Mutations in a minibinder against an archaeal PIN domain protein

The target is an archaeal ribonuclease PIN domain-containing protein, or possibly one domain of it.

Target sequence: MGKAIVLDTSALLMGYEAAEVEAEHYTVPSVREEMKRDDIRKLRLDSAIESGRITVKSPDPKYRAEVERIIGELGETGALSEADAELLALGAQLKGEGWETTIISDDYSVQNVASEIGLGFKGLATQGIKRQFKWTIYCPGCRKTFDGPQDEGVCPICGTKLKRRPSRKRPLRT

Starting minibinder sequence: QPRPFTFNELADDIEARGRRPGYTAGQLRDVSRAVQRNPRFRLMSPTLQRLYRQAVEIVLRELQ

Structure prediction before any mutation:
């Protein structure tokens, strides 16, 4: 089995880009229901579903029961939403099916429960946030720009430490 | 053989146009009409075509 990634509402709203990650991507019905019909971000999710890049899947009830027991044992009952519990249950199911499973969430209670179950977890900054902004690498010393993220950290021309700046910001409607 | 548009590339385009100062709903309707007549649009599934039209309507409302 390969890698599976489970996406919460925040990951989808902040523009997580499934096409750039080699994994099977999932979310749950409750997360899809939280997104507003009059929001292009909902339409982007629906397009990913139609194209097969993201699968909406309901967890088997036995995994939901297991997750709820663990939430209770950890004292996290009041810290998690219905959608959070459903995401964790799907994560537990995918792990039980043999997937290397990771949940994308910045919610510490979700991460605590995921850790107890034995799921991987990552915050939004490490996976999806970079694609919300198109980043330009910029040398303040010689003022040259470079496309995309660079791992070198220094300008190849003048040796000045490179900085990152957003060249284009996806709209967040206010 | 041409490839279909992706929904995301079309959505990115109309959102970028909607952010241009002075861009009008009439201009967006003209672009949308041209997109929908393009062979690459016709290769998209009926569901993706409908999602595009919905995205255009969202941006049109914001321009008015």
């Amino acid at each position: 089995m390969g890698k599976a990634i489970v996406l919460d509402t925040s990951a989808l709203l902040m523009g997580y880009e499934a096409a750039e990650v080699e994994a099977e991507h999932y979310t749950v019905p409750s997360v899809r229901e939280e997104m507003k019909r009059d929001d292009i971000r909902k339409l982007r999710l629906d397009s990913a579903i139609e194209s097969g890049r993201i699968t909406v899947k309901s967890p088997d009830p036995k995994y939901r029961a297991e997750v709820e027991r663990i939430i209770g044992e950890l004292g996290e009952t009041g810290a998690l939403s219905e959608a959070d519990a459903e995401l964790l249950a799907l994560g537990a199911q995918l792990k039980g099916e043999g997937w290397e499973t990771t949940i994308i969430s910045d919610d510490y209670s979700v991460q605590n429960v995921a850790s107890e179950i034995g799921l991987g977890f990552k915050g939004l900054a490490t996976q999806g946030i970079k694609r919300q902004f198109k980043w330009t690498i910029y040398c303040p010393g010689c003022r040259k720009t470079f496309d995309g993220p660079q791992d070198e950290g220094v300008c190849p021309i003048c040796g000045t430490k490179l900085k990152r700046r957003p060249s284009r910001k996806r709209p967040l409607r206010t | 053989q041409p490839r279909p548009f992706t929904f995301n590339e079309l959505a990115d385009d109309i959102e970028a146009r909607g952010r241009r100062p002075g861009y009008t709903a009439g201009q967006l309707r003209d672009v949308s009409r041209a997109v929908q007549r393009n062979p690459r649009f016709r290769l998209m599934s009926p569901t993706l075509q409908r999602l595009y039209r919905q995205a255009v309507e969202i941006v049109l409302r914001e321009l008015q």

All structures and binding effects here are computed rather than measured, and may be mistaken.

1. For this binder, mutating Asn8 to Asp and Ala11 to Val is predicted to be binding-neutral. Both sit in helix 1. Asp8 replaces a hydrogen bond to target Arg44 with salt bridges to target Arg44 and Arg53, while Val11 rests against target Ile40 and Arg44, which alanine only grazes. The pose shifts and binder Ala55 loses target Ile40, perhaps offsetting these gains. The starting design remains the template, the base for the next candidate.

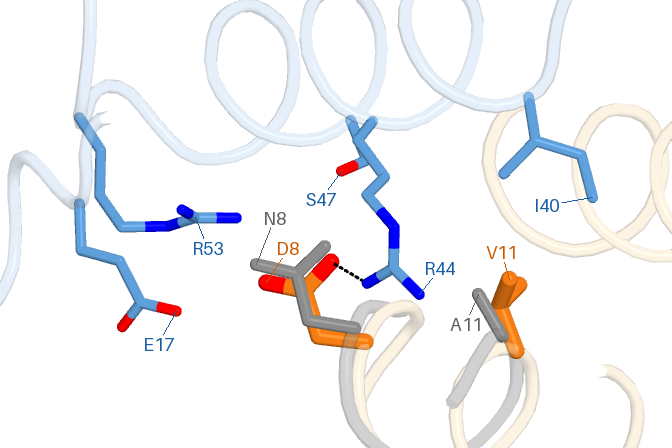
Asn8 to Asp and Ala11 to Val near target Ile40, Arg44 and Arg53, with old side chains gray, new ones orange and target residues blue. The close-ups each come from a single predicted structure, whose polar contacts are dashed; the text goes by what most predictions agree on, which may be fewer bonds.

2. In the model, Ala16 to Gln with Ala55 to Leu appears to compromise binding. Position 16 in helix 1 has no stable target contact in either form, and position 55 in helix 4 meets target Ile40 in both. The binder moves, however, and its Ile58 loses target Asp39. The bulkier leucine may displace helix 4, though the mutations are not tested separately. Neither is kept.

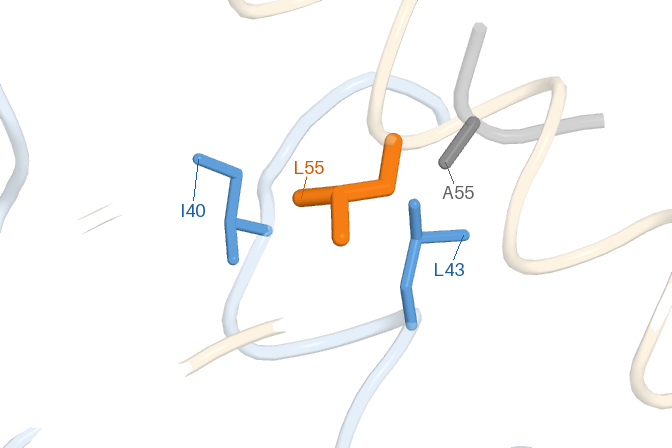
Ala55 to Leu beside target Ile40 and Leu43.

3. The candidate with Leu48 to His and Ile58 to His is compared with the template, and its predicted binding is far worse. In helix 4, His48 still lies against target Ser47 and Glu50 and adds a hydrogen bond to that serine. His58 hydrogen-bonds to the backbone of target Asp38 and retains target Ile40, but gives up target Asp39 and Leu43. The new polar bonds seem a poor exchange for aliphatic packing, and the template stands.

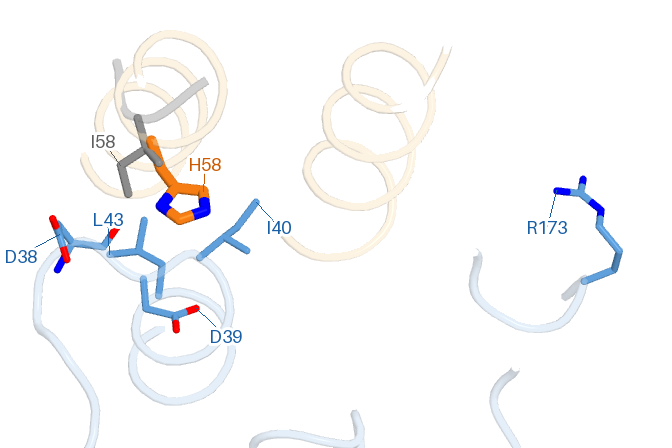
Ile58 to His among target Asp38, Asp39, Ile40 and Leu43.

4. Mutating Gln54 to Tyr, Ile58 to Phe and Glu62 to Gly is predicted to hinder binding severely. In the template's helix 4, Gln54 touches target Leu43, Ile58 fits against target Asp38, Asp39, Ile40 and Leu43, and Glu62 has no regular partner. The candidate cannot be placed reliably on the target, so crowding by the rings and loosening of the helix by glycine are only possibilities. All three are dropped.

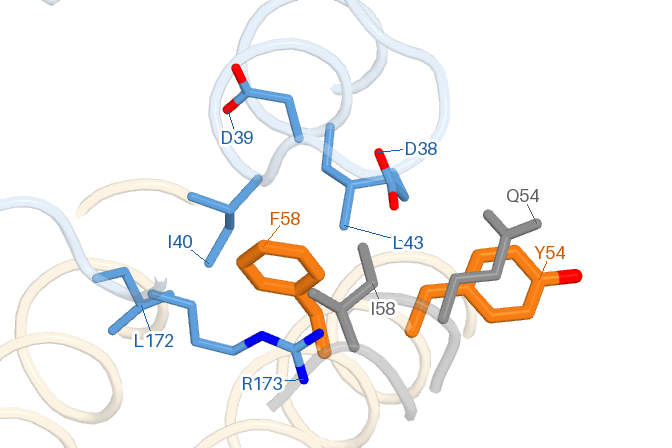
Ile58 to Phe and Gln54 to Tyr near target Asp38, Asp39, Ile40 and Leu43.

5. As modelled, Leu51 to Lys with Glu62 to Ala appears to compromise binding badly. Binder Leu51, in helix 4, lies against target Asp46 and Ser47, whereas Glu62 makes no lasting contact. Lysine might seem a natural partner for the aspartate, but no dependable pose emerges. Partly burying a charge may cost more than pairing it returns. The template is unchanged.

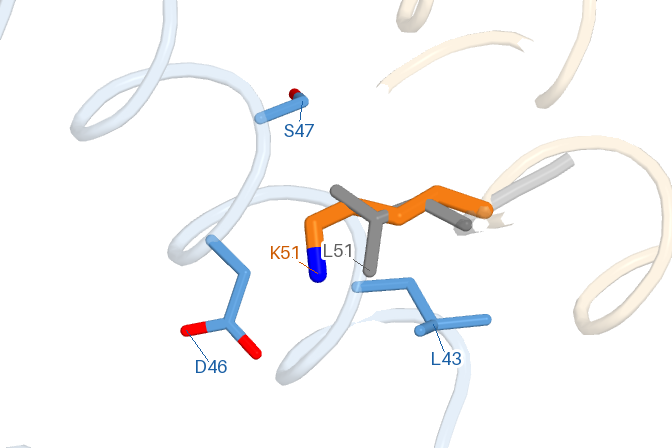
Leu51 to Lys beside target Leu43, Asp46 and Ser47.

6. Set against the template, the candidate with Ala11 to Val and Val31 to Tyr is predicted to bind better. Val11 again turns a glancing touch into packing against target Ile40 and Arg44, and binder Ala55 again loses target Ile40. Position 31 in helix 2 has no consistent target contact before or after. Valine filling a small gap is the visible explanation, but candidate 1 also carries it without a net gain, so Tyr31 may contribute. This candidate becomes the template.

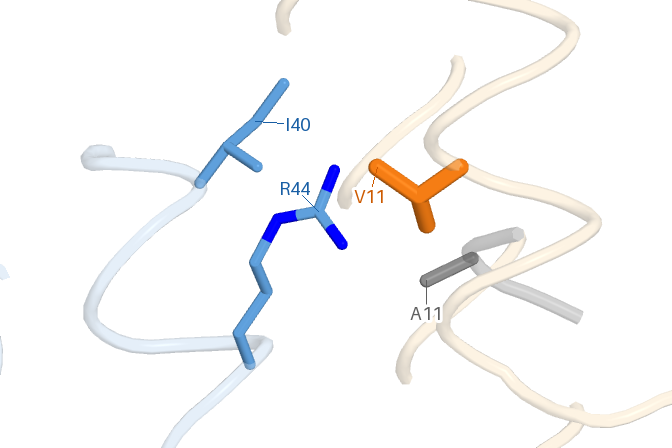
Ala11 to Val beside target Ile40 and Arg44.

7. For this binder, Val11 to Tyr with Ile58 to Lys is expected to hinder binding greatly. Both template residues touch target Ile40, one from helix 1 and the other from helix 4. The candidate has no trustworthy placement. Tyrosine may be too large for the gap, and lysine may cover the nonpolar surface poorly despite nearby target Asp38 and Asp39. Neither is carried forward.

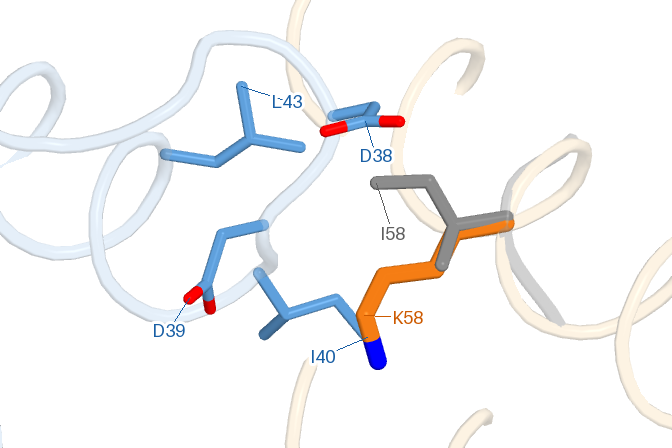
Ile58 to Lys, laid onto the template's pose, with target Asp38, Asp39, Ile40 and Leu43.

8. In the prediction, Leu48 to Phe with Arg61 to His appears to compromise binding heavily. Phe48 keeps leucine's neighbors, target Ser47 and Glu50, while His61, further along helix 4, loses a faint contact with target Asp38. Binder Ser45 loses its hydrogen bond to target Glu50, and target Ile40 now meets binder Ala55 instead of Ile58. The larger ring may disturb how the helix sits, although its effect is not isolated. The template stays.

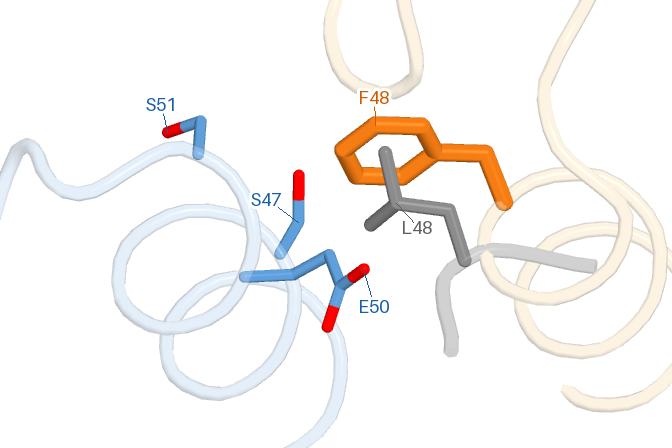
Leu48 to Phe beside target Ser47, Glu50 and Ser51.

9. The candidate with Pro2 to Arg and Gly18 to Ala is judged better than the template in computed binding. Neither loop position 2 nor position 18 in helix 1 holds a target contact before or after, so although the pose shifts, contacts do not explain the gain. Alanine favors a helix more than glycine does and might steady the binder. Both mutations enter the template.

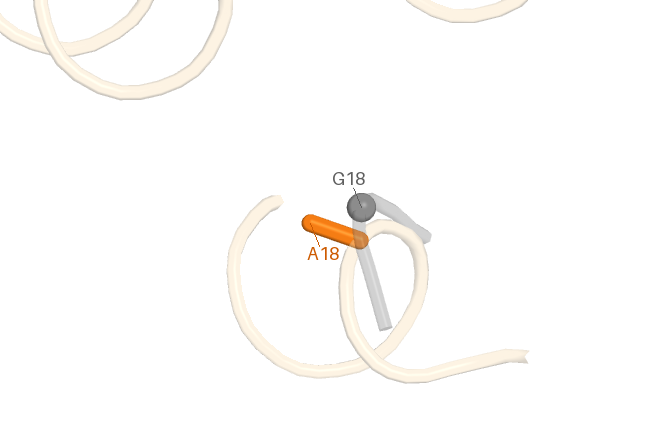
Gly18 to Ala, with no target residue close enough to draw.

10. Mutating Asn8 to Leu, Glu15 to Arg and Ile58 to Glu is predicted to hinder binding sharply. In the template, Asn8 hydrogen-bonds to target Arg44, Glu15 forms a salt bridge with it, and Ile58 lies against target Asp38, Asp39, Ile40 and Leu43. No reliable complex is obtained. Plausibly, leucine forfeits the hydrogen bond while each new charge faces a like charge on the target. All three are discarded.

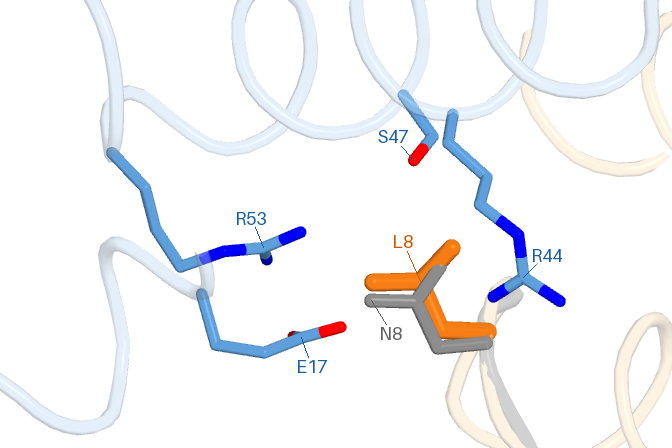
Asn8 to Leu, laid onto the template's pose, with target Glu17, Arg44, Ser47 and Arg53.

11. By computation, Glu15 to Asp with Arg61 to Val appears to compromise binding. The shorter Asp15 keeps the salt bridge to target Arg44 but no longer rests on target Ile40, and the pose shifts. Val61 removes a salt bridge that Arg61 makes to target Asp38 in this template. Either loss could matter, and neither mutation is retained.

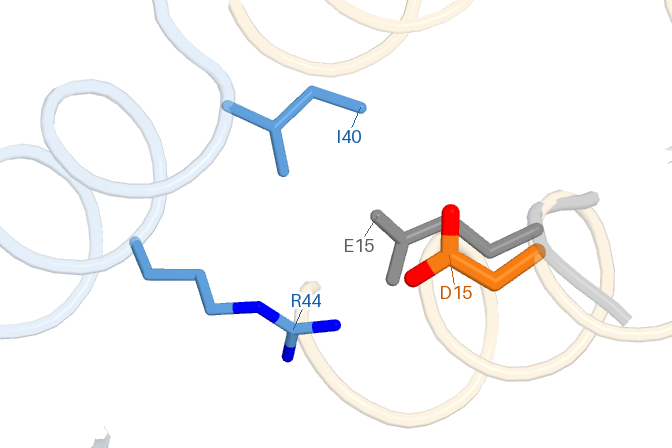
Glu15 to Asp near target Ile40 and Arg44, with the old binder laid onto the new pose.

12. Compared with the template, the candidate with Leu51 to Lys and Ala55 to Leu has far worse predicted binding. Binder Leu51 covers target Asp46 and Ser47, while Ala55 only brushes target Ile40 and Leu43. As with candidate 5, the model finds no convincing pose. The shared lysine is the likeliest cause, though it is accompanied by another mutation both times. The template holds.

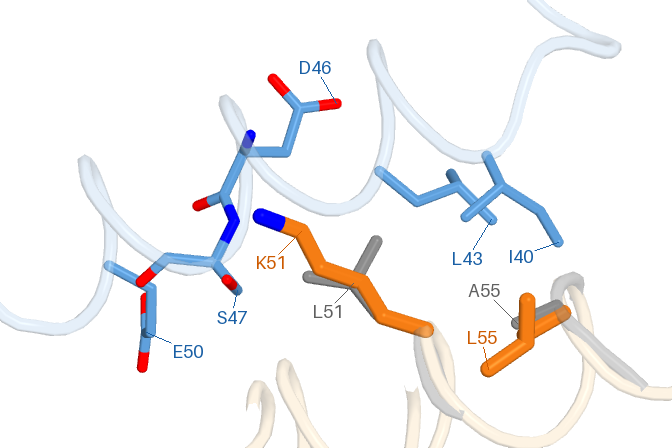
Leu51 to Lys and Ala55 to Leu, laid onto the template's pose, with target Ile40, Leu43, Asp46 and Ser47.

13. For this binder, Asp12 to Tyr with Glu15 to Tyr is predicted to hinder binding greatly. Both helix 1 salt bridges to target Arg44 disappear. Tyr12 finds no stable partner, Tyr15 lies against target Ile40 and Pro156, and in the shifted pose binder Val11 also loses target Arg44. Aromatic packing apparently cannot replace charge pairing at this arginine. Both mutations are dropped.

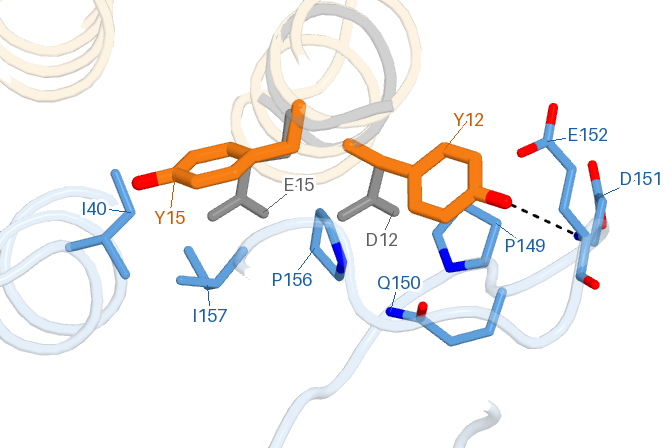
Asp12 to Tyr and Glu15 to Tyr near target Ile40 and Pro156, with the old binder laid onto the new pose.

14. In the model, combining Phe5 to Trp, Arg19 to Leu and Arg20 to Gln appears to boost binding. The pose shifts, and Leu19 at the end of helix 1 settles against target Arg165, where Arg19 has no persistent contact. Loop positions 5 and 20 remain unengaged. The new packing may help, as may removing positive charge near a target arginine. All three mutations join the template.

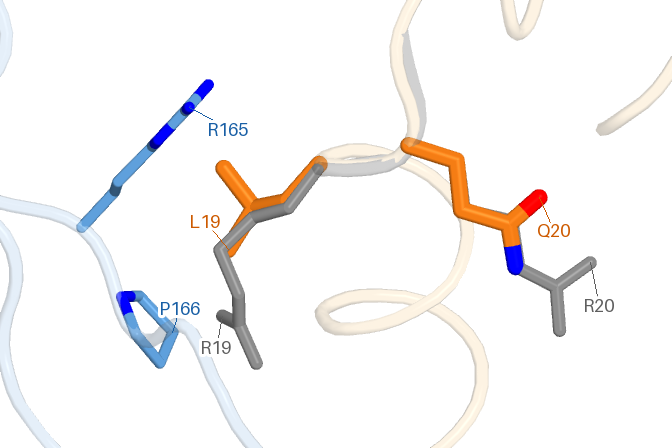
Arg19 to Leu and Arg20 to Gln near target Arg165 and Pro166, with the old binder laid onto the new pose.

15. The candidate with Trp5 to Phe and Asn8 to Asp is judged about equivalent to the template in predicted binding. Asp8 trades hydrogen bonds to target Glu17 and Arg44 for salt bridges to target Arg44 and Arg53. Binder Phe5 and Glu9 pick up target Leu172, and binder Tyr31 reaches target Thr174, with no net benefit. Together with candidate 1, this suggests that position 8 accepts either Asn or Asp. The template keeps Trp5 and Asn8.

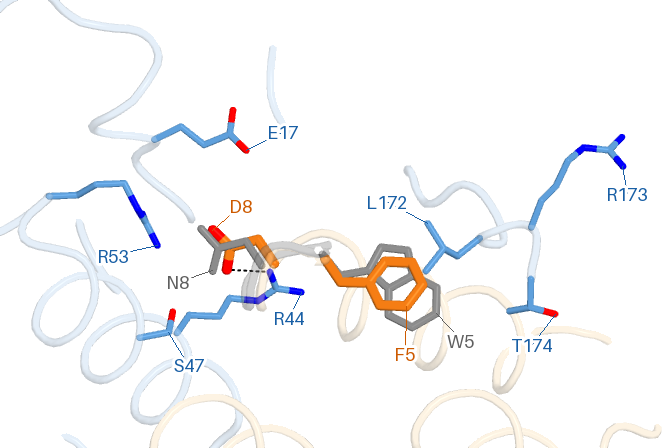
Asn8 to Asp and Trp5 to Phe with target Glu17, Arg44, Arg53 and Leu172.

16. Mutating Asp12 to Glu and Thr47 to His is expected to hinder binding. Glu12 keeps its charge but leaves the salt bridge with target Arg44 to lie against target Arg168. His47 in helix 4 preserves packing against target Glu50 and adds a hydrogen bond to it. The binder also gains contacts with target Tyr138 and Arg173, while its Ile58 loses target Leu43. The central losses seem to outweigh the additions, and the template is unchanged.

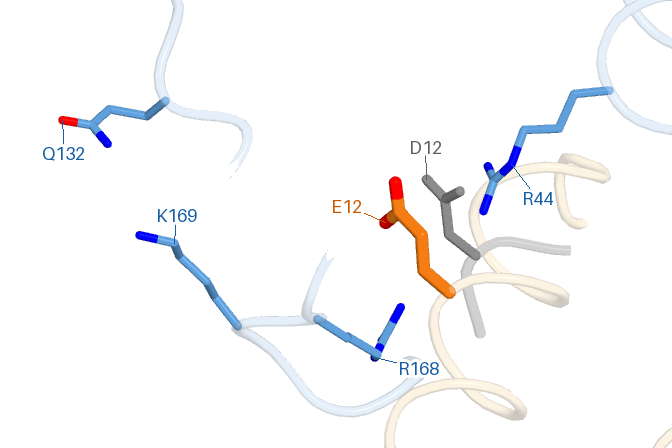
Asp12 to Glu with target Arg44, Gln132, Arg168 and Lys169.

17. As computed, combining Phe7 to Leu, Leu10 to Met and Glu15 to Tyr appears to compromise binding severely. In helix 1, Leu7 retains target Leu43 and Ser47 but lacks phenylalanine's contact with target Arg44. Tyr15 leaves target Ile40 and Arg44 for target Tyr138 and Arg165. Position 10, previously unengaged, now touches target Leu172, one of several new peripheral contacts. These probably cannot make up for the reduced contact with target Arg44. None of the mutations is kept.

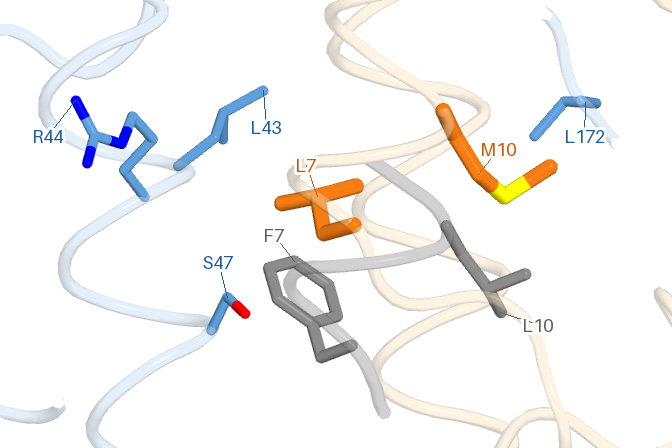
Phe7 to Leu and Leu10 to Met with target Leu43, Arg44, Ser47 and Leu172.

18. Weighed against the template, the candidate with Tyr31 to Trp and Val59 to Ser has about the same predicted binding. Trp31 reaches target Leu172, Arg173 and Thr174, where the template's tyrosine has no steady hold, and position 59 in helix 4 only skims target Ile40 either way. Binder Glu15 loses target Ile40 and binder Ile58 loses target Leu43, so gains and losses may cancel. The template stays.

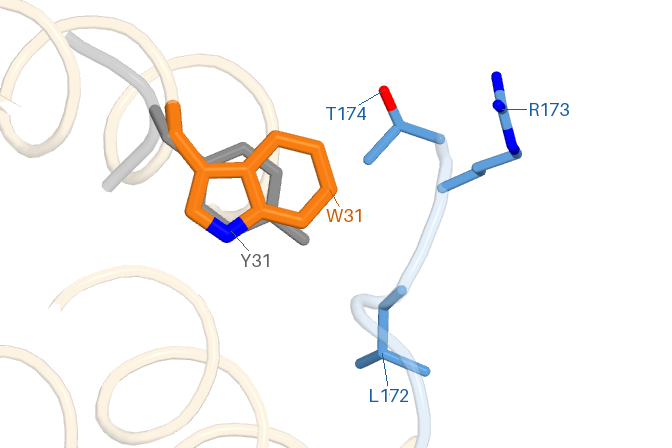
Tyr31 to Trp beside target Leu172, Arg173 and Thr174.

The best design overall is candidate 14, which carries Pro2 to Arg, Phe5 to Trp, Ala11 to Val, Gly18 to Ala, Arg19 to Leu, Arg20 to Gln and Val31 to Tyr. Its predicted binding is far better than that of the starting design, and its interface is modelled with confidence.

Final sequence: QRRPWTFNELVDDIEARALQPGYTAGQLRDYSRAVQRNPRFRLMSPTLQRLYRQAVEIVLRELQ

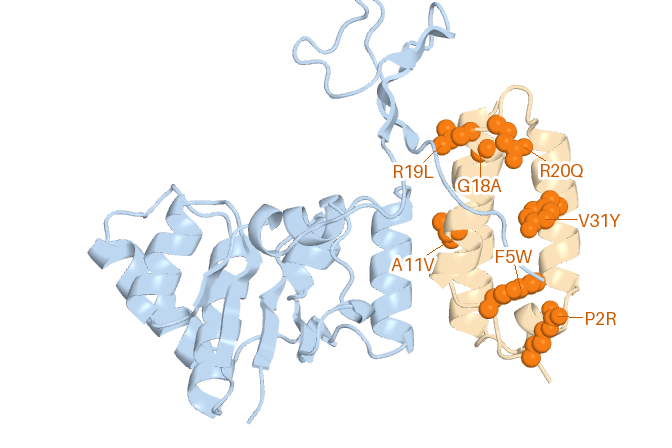
The final complex, with the target pale blue, the binder pale orange and side chains that differ from the start as orange spheres.

The predictions favor a binder that lays helices 1 and 4 over the target's helical surface from Ile40 to Glu50. Helix 1 surrounds target Arg44 with an aromatic Phe7, Asn or Asp at position 8, a compact Val11, and the acids Asp12 and Glu15. Length seems to matter as well as charge, since Asp12 holds the arginine where glutamate strays, and Glu15 reaches target Ile40 where aspartate does not. Leu19 adds packing against target Arg165.

On helix 4, the predictions favor aliphatic side chains at Leu48, Leu51 and Ile58, even beside target acids, and a small Ala55. Binder Ser45 and Thr47 hold target Glu50, and binder Gln54 covers target Leu43. Changes without direct contacts, such as Ala18 and Tyr31, accompany gains and seem worth keeping.

Because every candidate combines mutations, these preferences remain inferences. The predictions argue against charges at binder positions 51 and 58, rings at 48 and 58, tyrosine at 11, 12 or 15, and reaching for the target's C-terminal tail at the expense of contacts with its Ile40, Leu43 and Arg44.